Side-chain substitutions in a minibinder against a ribonuclease P protein

A tyrosine sits one helical turn from a phenylalanine on the ribonuclease P protein component from Bacillota, at a site otherwise crowded with lysine and arginine. This protein is the target, and the binder is a 63-residue miniprotein. Every structure and binding effect described here is inferred by computation, and none is observed in an experiment.

Target sequence, possibly one domain of the protein: MQKKYRLGGRRTFSFIYARGSRASGRYMTVITCPSARRGLRIGVVAGKKVGKSVVRNKVRRRMKEIVRRFIPYMENGYNYILVASAQASGAGFAELITDMSAALTKAGKLSDKENAERAARGE

Starting binder sequence: QRFYYVRGTRGDAERLVEQNGLSEDVITFIDVDDGDDDDALVDVMFRSRAVAERLEAALRAAQ

Co-folded model of the target and the binder:
Amino acid sequence: MQKKYRLGGRRTFSFIYARGSRASGRYMTVITCPSARRGLRIGVVAGKKVGKSVVRNKVRRRMKEIVRRFIPYMENGYNYILVASAQASGAGFAELITDMSAALTKAGKLSDKENAERAARGE
Amino acid sequence: QRFYYVRGTRGDAERLVEQNGLSEDVITFIDVDDGDDDDALVDVMFRSRAVAERLEAALRAAQ
Repeated sequence: MQKKYRLGGRRTFSFIYARGSRASGRYMTVITCPSARRGLRIGVVAGKKVGKSVVRNKVRRRMKEIVRRFIPYMENGYNYILVASAQASGAGFAELITDMSAALTKAGKLSDKENAERAARGE
Repeated sequence: QRFYYVRGTRGDAERLVEQNGLSEDVITFIDVDDGDDDDALVDVMFRSRAVAERLEAALRAAQ
């Protein structure tokens, strides 16, 4: 994922975790917060409940790949944190795509759900 | 609500969190750079300053 879309900064993460709006799917929770910036930034995290470090890194990499393809369809002016749930390690790639699109749609942050999913599948 | 952060490589941070019994106190690991390997830098996020200081001390001792 390009550096310009990468969410960073301790204060930014602290604020989003404390004050962000949450929408949950089966395999992840999307936390969103308005940003003073015009674009968008995305962080993907997998906590201890997902598994050991190898499993967490695999889940993070897969979710980063999917969300990178979703960026053109996501609402600008927000910061996003995508938090993997414990079940995410057992999900197939297609299941993660469907769940991420559903969670972002529930958050009101994804336009054109069908084309976003096609982009993530490489179609 | 206050949060505390300790920076280290992913490998060292995960190992020392586990070795020092801090796993239940970690909120999450935040990517500092774009790497996913053990050498990539992360920030470890905590609710407790005392726990964060324990990890920081462990990281210093390991250097």

Each trial makes one or more substitutions in the best binder so far, called the reference, and is compared with it. The starting design is the first reference, and it has no reliably predicted position on the target.

The first trial makes E18D in the binder's first helix, where no contacts can yet be assigned to the glutamate. The variant ranks better and becomes the reference. Aspartate keeps the negative charge on a shorter side chain, but it forms no persistent contact with the target, so the contacts leave the gain unexplained.

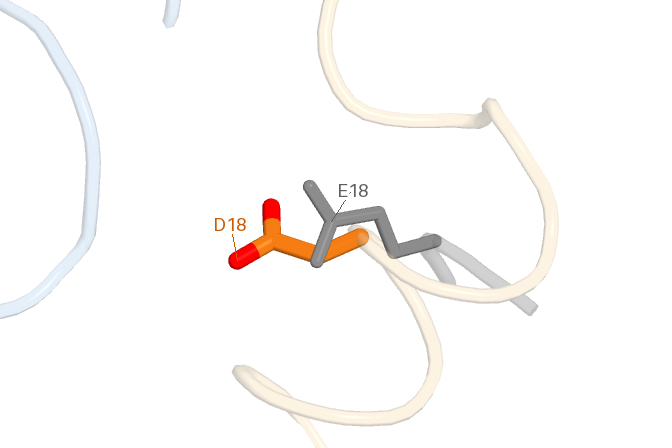
The E18D site, with no target residue near enough to draw; in the close-ups the old side chain is gray, the new one orange and target residues blue. Only one of the repeated predictions is pictured each time, with dashes for its possible hydrogen bonds; only those that persist from model to model count as bonds in the text.

The second trial, F3T, replaces a loop phenylalanine that lies against target S14 and Y17. The substitution is predicted to be harmful, and the binder can no longer be placed with confidence. A small, polar threonine probably cannot cover the helix surface that the ring does.

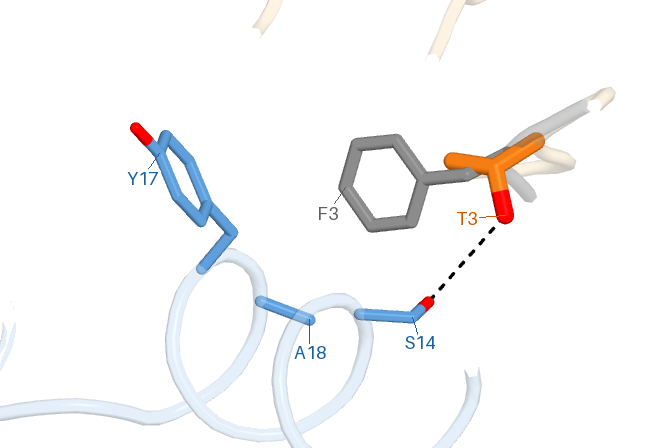
F3T with target S14, Y17 and A18.

In the third trial, E24D shortens a loop residue that has a backbone hydrogen bond with target K48. The ranking is essentially unchanged, and the reference stays. D24 rests against K48 and forms a salt bridge with it, while binder M45 reaches target F13. An exposed ion pair may gain little over the same charges in water.

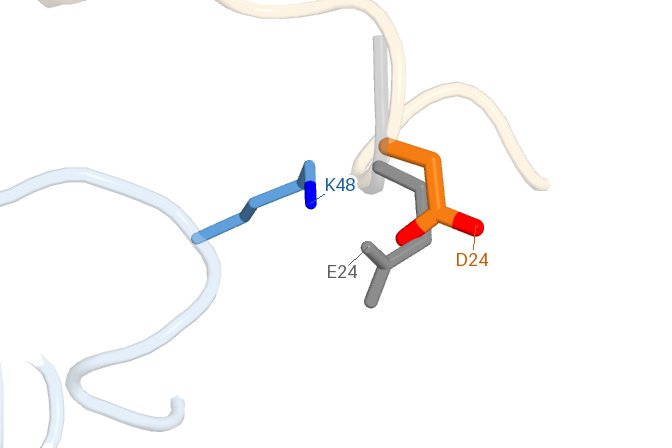
E24D beside target K48.

The fourth trial lengthens the next loop residue, which has no lasting target contact, by D25E. The predicted effect is neutral, and the substitution is not kept. E25 also stays free of the target, which plausibly explains the result, although binder D36 now touches target R61.

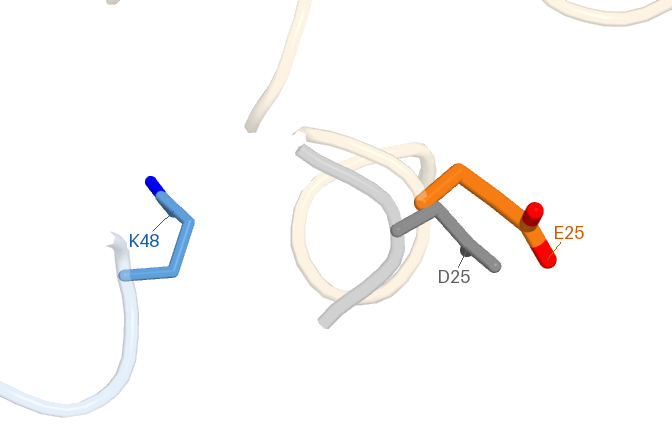
D25E with target K48 nearby.

The fifth trial makes I27V in the binder's second strand, where isoleucine leans on target Y17. This is predicted to be harmless but brings no gain, so I27 remains. Valine still meets the tyrosine, suggesting that either branched hydrophobic side chain can supply this contact.

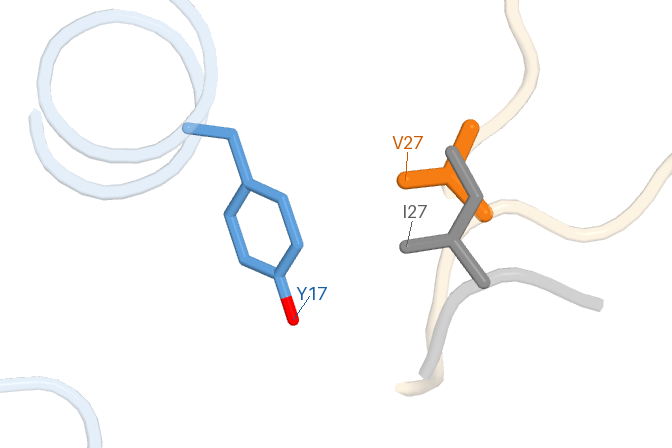
I27V against target Y17.

In the sixth trial, R7K alters a first-strand arginine that lies close to the like charge of target R10. The variant ranks level with the reference, which is retained. Binder D34 gains a salt bridge with target K3, but K7 is still positive and still near target R10, so any repulsion presumably persists.

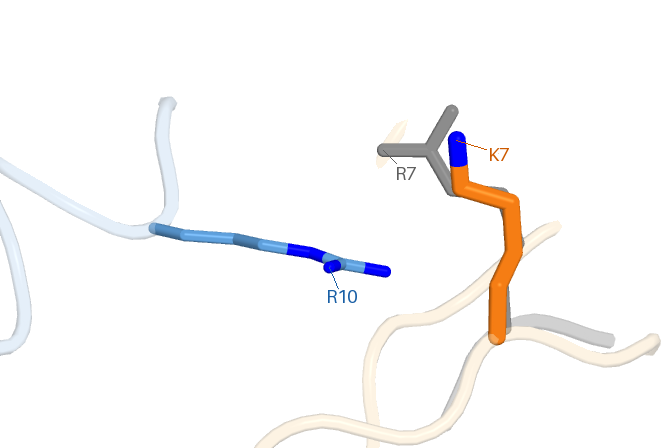
R7K near target R10.

The seventh trial combines F3L, R10K and E14K. Binder F3 covers target S14 and Y17; in the first helix, binder R10 lies near target R60, and E14 touches target S53 and pairs with target R56. The combination is inferior by the score and has no dependable pose. Reversing a charge beside R56 is a plausible cause, as is losing the ring at position 3, but their effects cannot be separated.

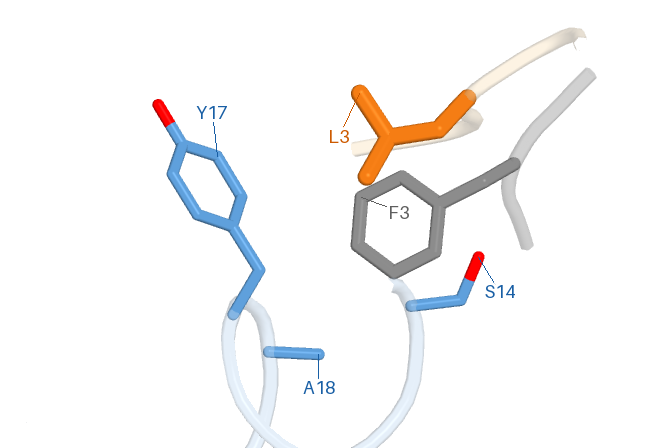
F3L, one of the three substitutions, with target S14, Y17 and A18.

The eighth trial makes T28F in the second strand, where threonine touches only target V45. The substitution is computed to be strongly favorable, and the variant becomes the reference. F28 contacts target F13, Y17, V45, A46, G47 and V83. The ring appears to fill a hydrophobic hollow between the target's helix and sheet, burying surface that threonine cannot reach. Elsewhere, binder E14 trades its salt bridge with target R56 for a hydrogen bond to N57, while binder D36 and M45 gain contact with target R61 and F13, respectively.

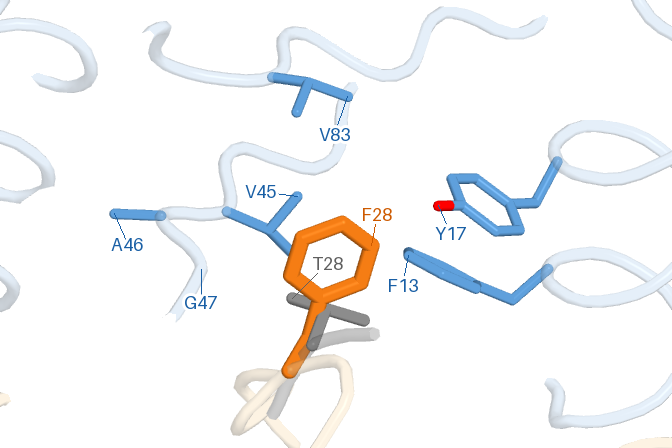
T28F among target F13, Y17, V45, A46, G47 and V83.

The ninth trial introduces I30V, D34E and R47M. Binder I30, in the second strand, contacts target F13; among the loop residues, D34 pairs with target R6 and R47 grazes target Y17. Together they leave the ranking about where it was, and none is kept. V30 and E34 preserve their predecessors' interactions, while M47 has no regular partner. Conserved chemistry at two positions and a marginal contact at the third would account for this.

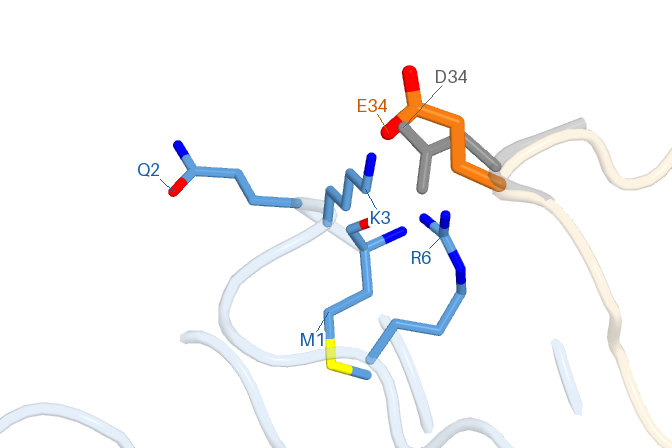
D34E, one of the three substitutions, with target M1, Q2, K3 and R6.

The tenth trial joins F3L, D34G and M45L. Binder F3 lies on target S14 and Y17, D34 forms a salt bridge with target R6, and M45, in the third strand, contacts target F13 and Y17. The predicted effect is negative. Both leucines miss Y17, with L3 keeping only S14 and L45 only F13. G34 has a backbone hydrogen bond with target K64 but no charge for R6, which also loses its backbone hydrogen bond with binder V32. Thinner packing around the tyrosine and the missing ion pair may both contribute.

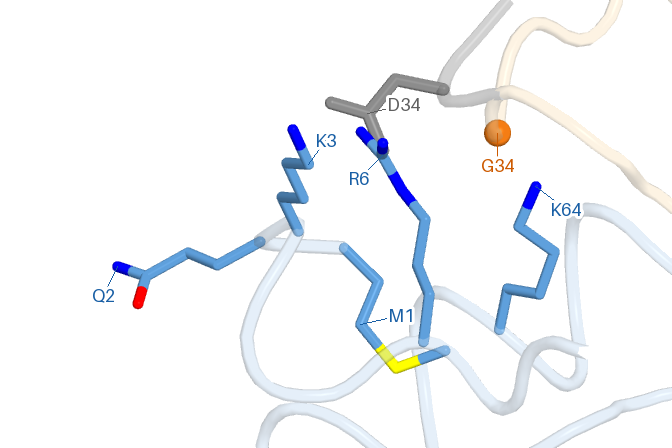
D34G, one of the three substitutions, with target M1, Q2, K3, R6 and K64.

In the eleventh trial, E14D shortens the helical glutamate that touches target S53 and hydrogen-bonds to N57. The variant ranks far worse. D14 still touches S53 and pairs with target R56 in place of N57, and binder R47 gains a hydrogen bond to target Y17. However, binder F28 loses target A46 and G47, and binder M45 loses target F13. The shorter acid may shift the binder as it reaches for a partner, though these contacts do not clearly explain so large a penalty.

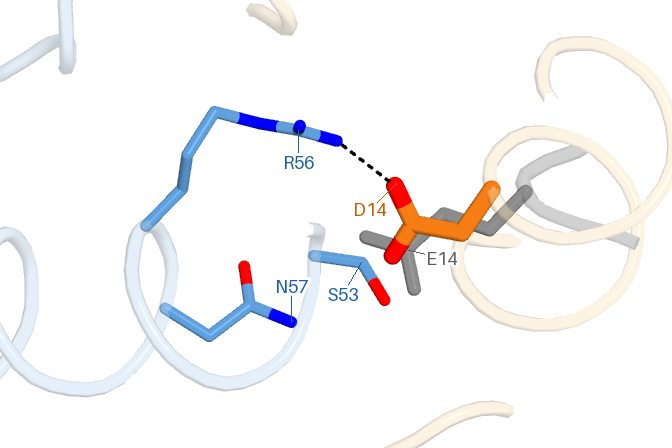
E14D with target S53, R56 and N57.

The twelfth trial makes F3M, Y5N and E24W. Binder F3 contacts target S14 and Y17, Y5 in the first strand lies along target R10 and hydrogen-bonds to S14, and E24 has its backbone hydrogen bond with target K48. The set is computed to be strongly unfavorable. M3 keeps both contacts, N5 touches target R10 without the bond to S14, and W24 rests on K48. Binder I27 and D43 lose contact with target Y17 and R10, respectively. Removing two rings may loosen this edge of the interface, but no single substitution can be blamed.

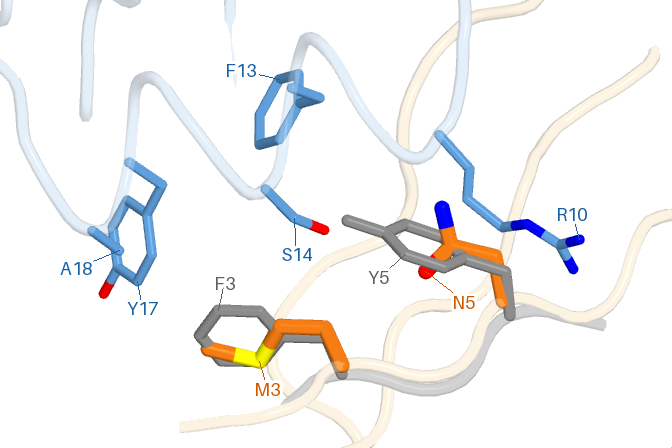
F3M and Y5N with target R10, F13, S14, Y17 and A18.

The thirteenth trial, V6D, changes a first-strand valine that only brushes target R10. It is predicted to be very harmful, leaving no trustworthy pose. Although an acid might seem suited to so basic a target, aspartate favors strands much less than valine does and is costly to bury. The damage may therefore lie in the binder's own fold.

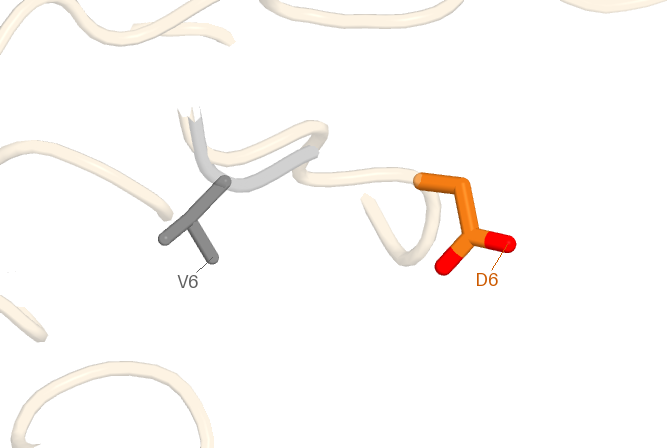
V6D laid onto the reference's pose, with no target residue close enough to draw.

The fourteenth trial combines R10K, V26Q and D33S. Binder R10 hydrogen-bonds to target N57 near the positive R60, while loop residues V26 and D33 only skim target K48 and R6, respectively. The variant is far inferior by the score. K10 touches N57 without the hydrogen bond and lies near both target R60 and R61; Q26 and S33 remain peripheral. Binder D36 loses its salt bridge with R60 and its contact with R61, and binder I27 leaves target Y17. Poorer charge pairing is a possible reason, though all three substitutions could play a part.

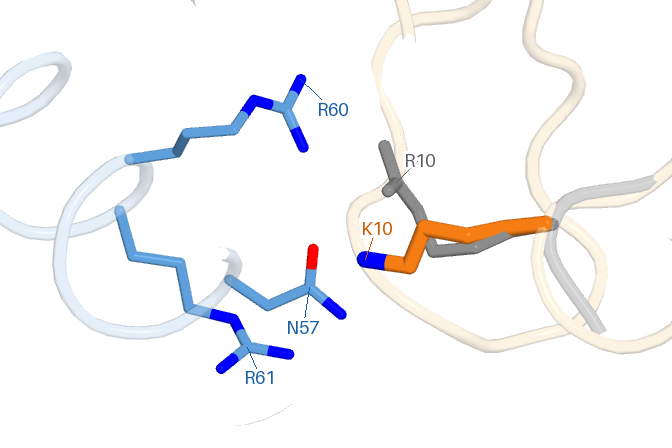
R10K, one of the three substitutions, with target N57, R60 and R61.

The fifteenth trial makes F3Q alone, replacing the ring that lies on target S14 and Y17. The predicted effect is strongly negative. Q3 hydrogen-bonds to S14 but no longer packs against either residue. Binder E14 switches from target N57 to R56, and binder V32 loses its backbone bond with target R6. Taken with F3T, this suggests that position 3 needs a broad nonpolar surface, for which a hydrogen bond is a poor exchange.

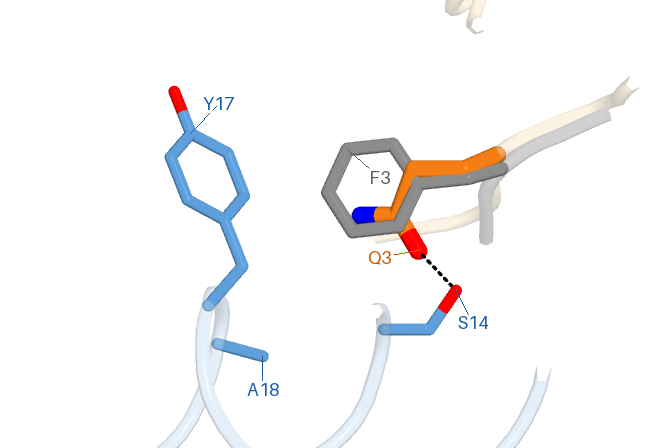
F3Q with target S14, Y17 and A18.

The sixteenth trial brings together Y5F, S23A and F29I. Binder Y5 lies along target R10 and hydrogen-bonds to S14; loop residue S23 just reaches target K48, and second-strand F29 just reaches target V45 and R56. The combination is predicted to be helpful and becomes the reference. F5 keeps the contact with target R10 without the hydroxyl's bond, while A23 and I29 only graze target R56 and V45, respectively. Binder D18 now touches target K52 and hydrogen-bonds to the backbone of S53. Binder E14 returns from target N57 to R56, and F28 gives up target A46 and G47. The gain may come from better seating of the binder's helix, but it belongs to the three substitutions jointly.

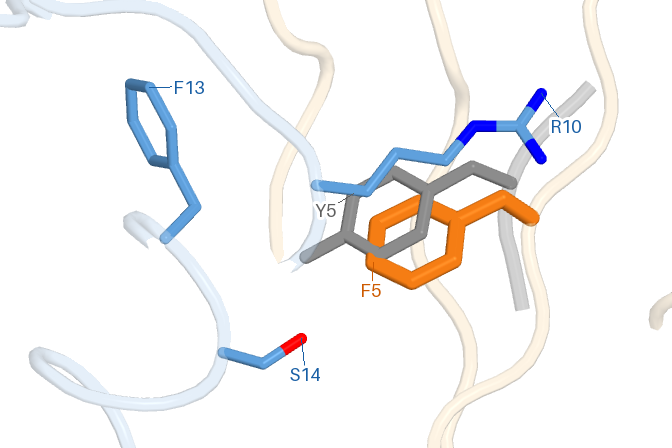
Y5F, one of the three substitutions, with target R10, F13 and S14.

The seventeenth trial makes D37L at a loop aspartate in marginal contact with target R61. The variant ranks about the same and is not adopted. L37 finds no stable partner; binder D36 gains contact with R61, and binder D34 loses a backbone hydrogen bond with target R6. This acid seems to lie too far out for its charge to matter much.

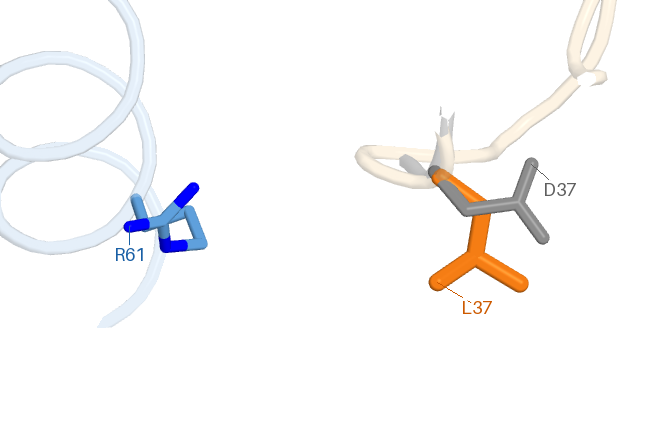
D37L near target R61.

The best design overall is that of the sixteenth trial, carrying Y5F, E18D, S23A, T28F and F29I. It ranks far better than the start, and its interface is predicted with confidence.

Final binder sequence: QRFYFVRGTRGDAERLVDQNGLAEDVIFIIDVDDGDDDDALVDVMFRSRAVAERLEAALRAAQ

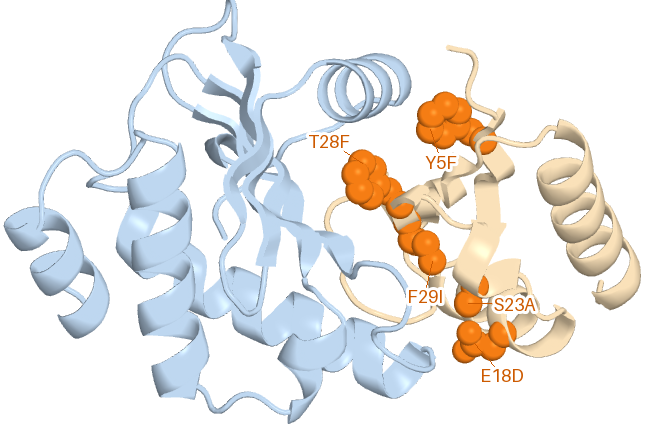
The final complex, with the target pale blue, the binder pale orange and side chains that differ from the start as orange spheres.

For this target, the predictions favor a hydrophobic center bordered by acids. Binder position 28 is best served by a large ring, which in the final model contacts target F13, Y17, V45, I81 and V83. Phenylalanine at position 3 covers target S14 and Y17, supported by nonpolar side chains at 27, 30 and 45; valine is tolerated at 27 and, in combination, at 30. A ring at position 5 lies along target R10 and appears not to need a hydroxyl.

Around this center, binder E14 and D18 pair with target R56, D31 and D36 with target R60 and K64, D34 with target K3 and R6, and D43 with target R10. Several of these pairs are supported only by the modelled structure. Arginine at binder position 10 hydrogen-bonds to target N57, and both combinations that replace it rank worse. The predictions argue against threonine or glutamine at position 3, aspartate in the strand at 6, and shortening the glutamate at 14, whereas the changes tried at 7, 25 and 37, and aspartate at 24, make little difference.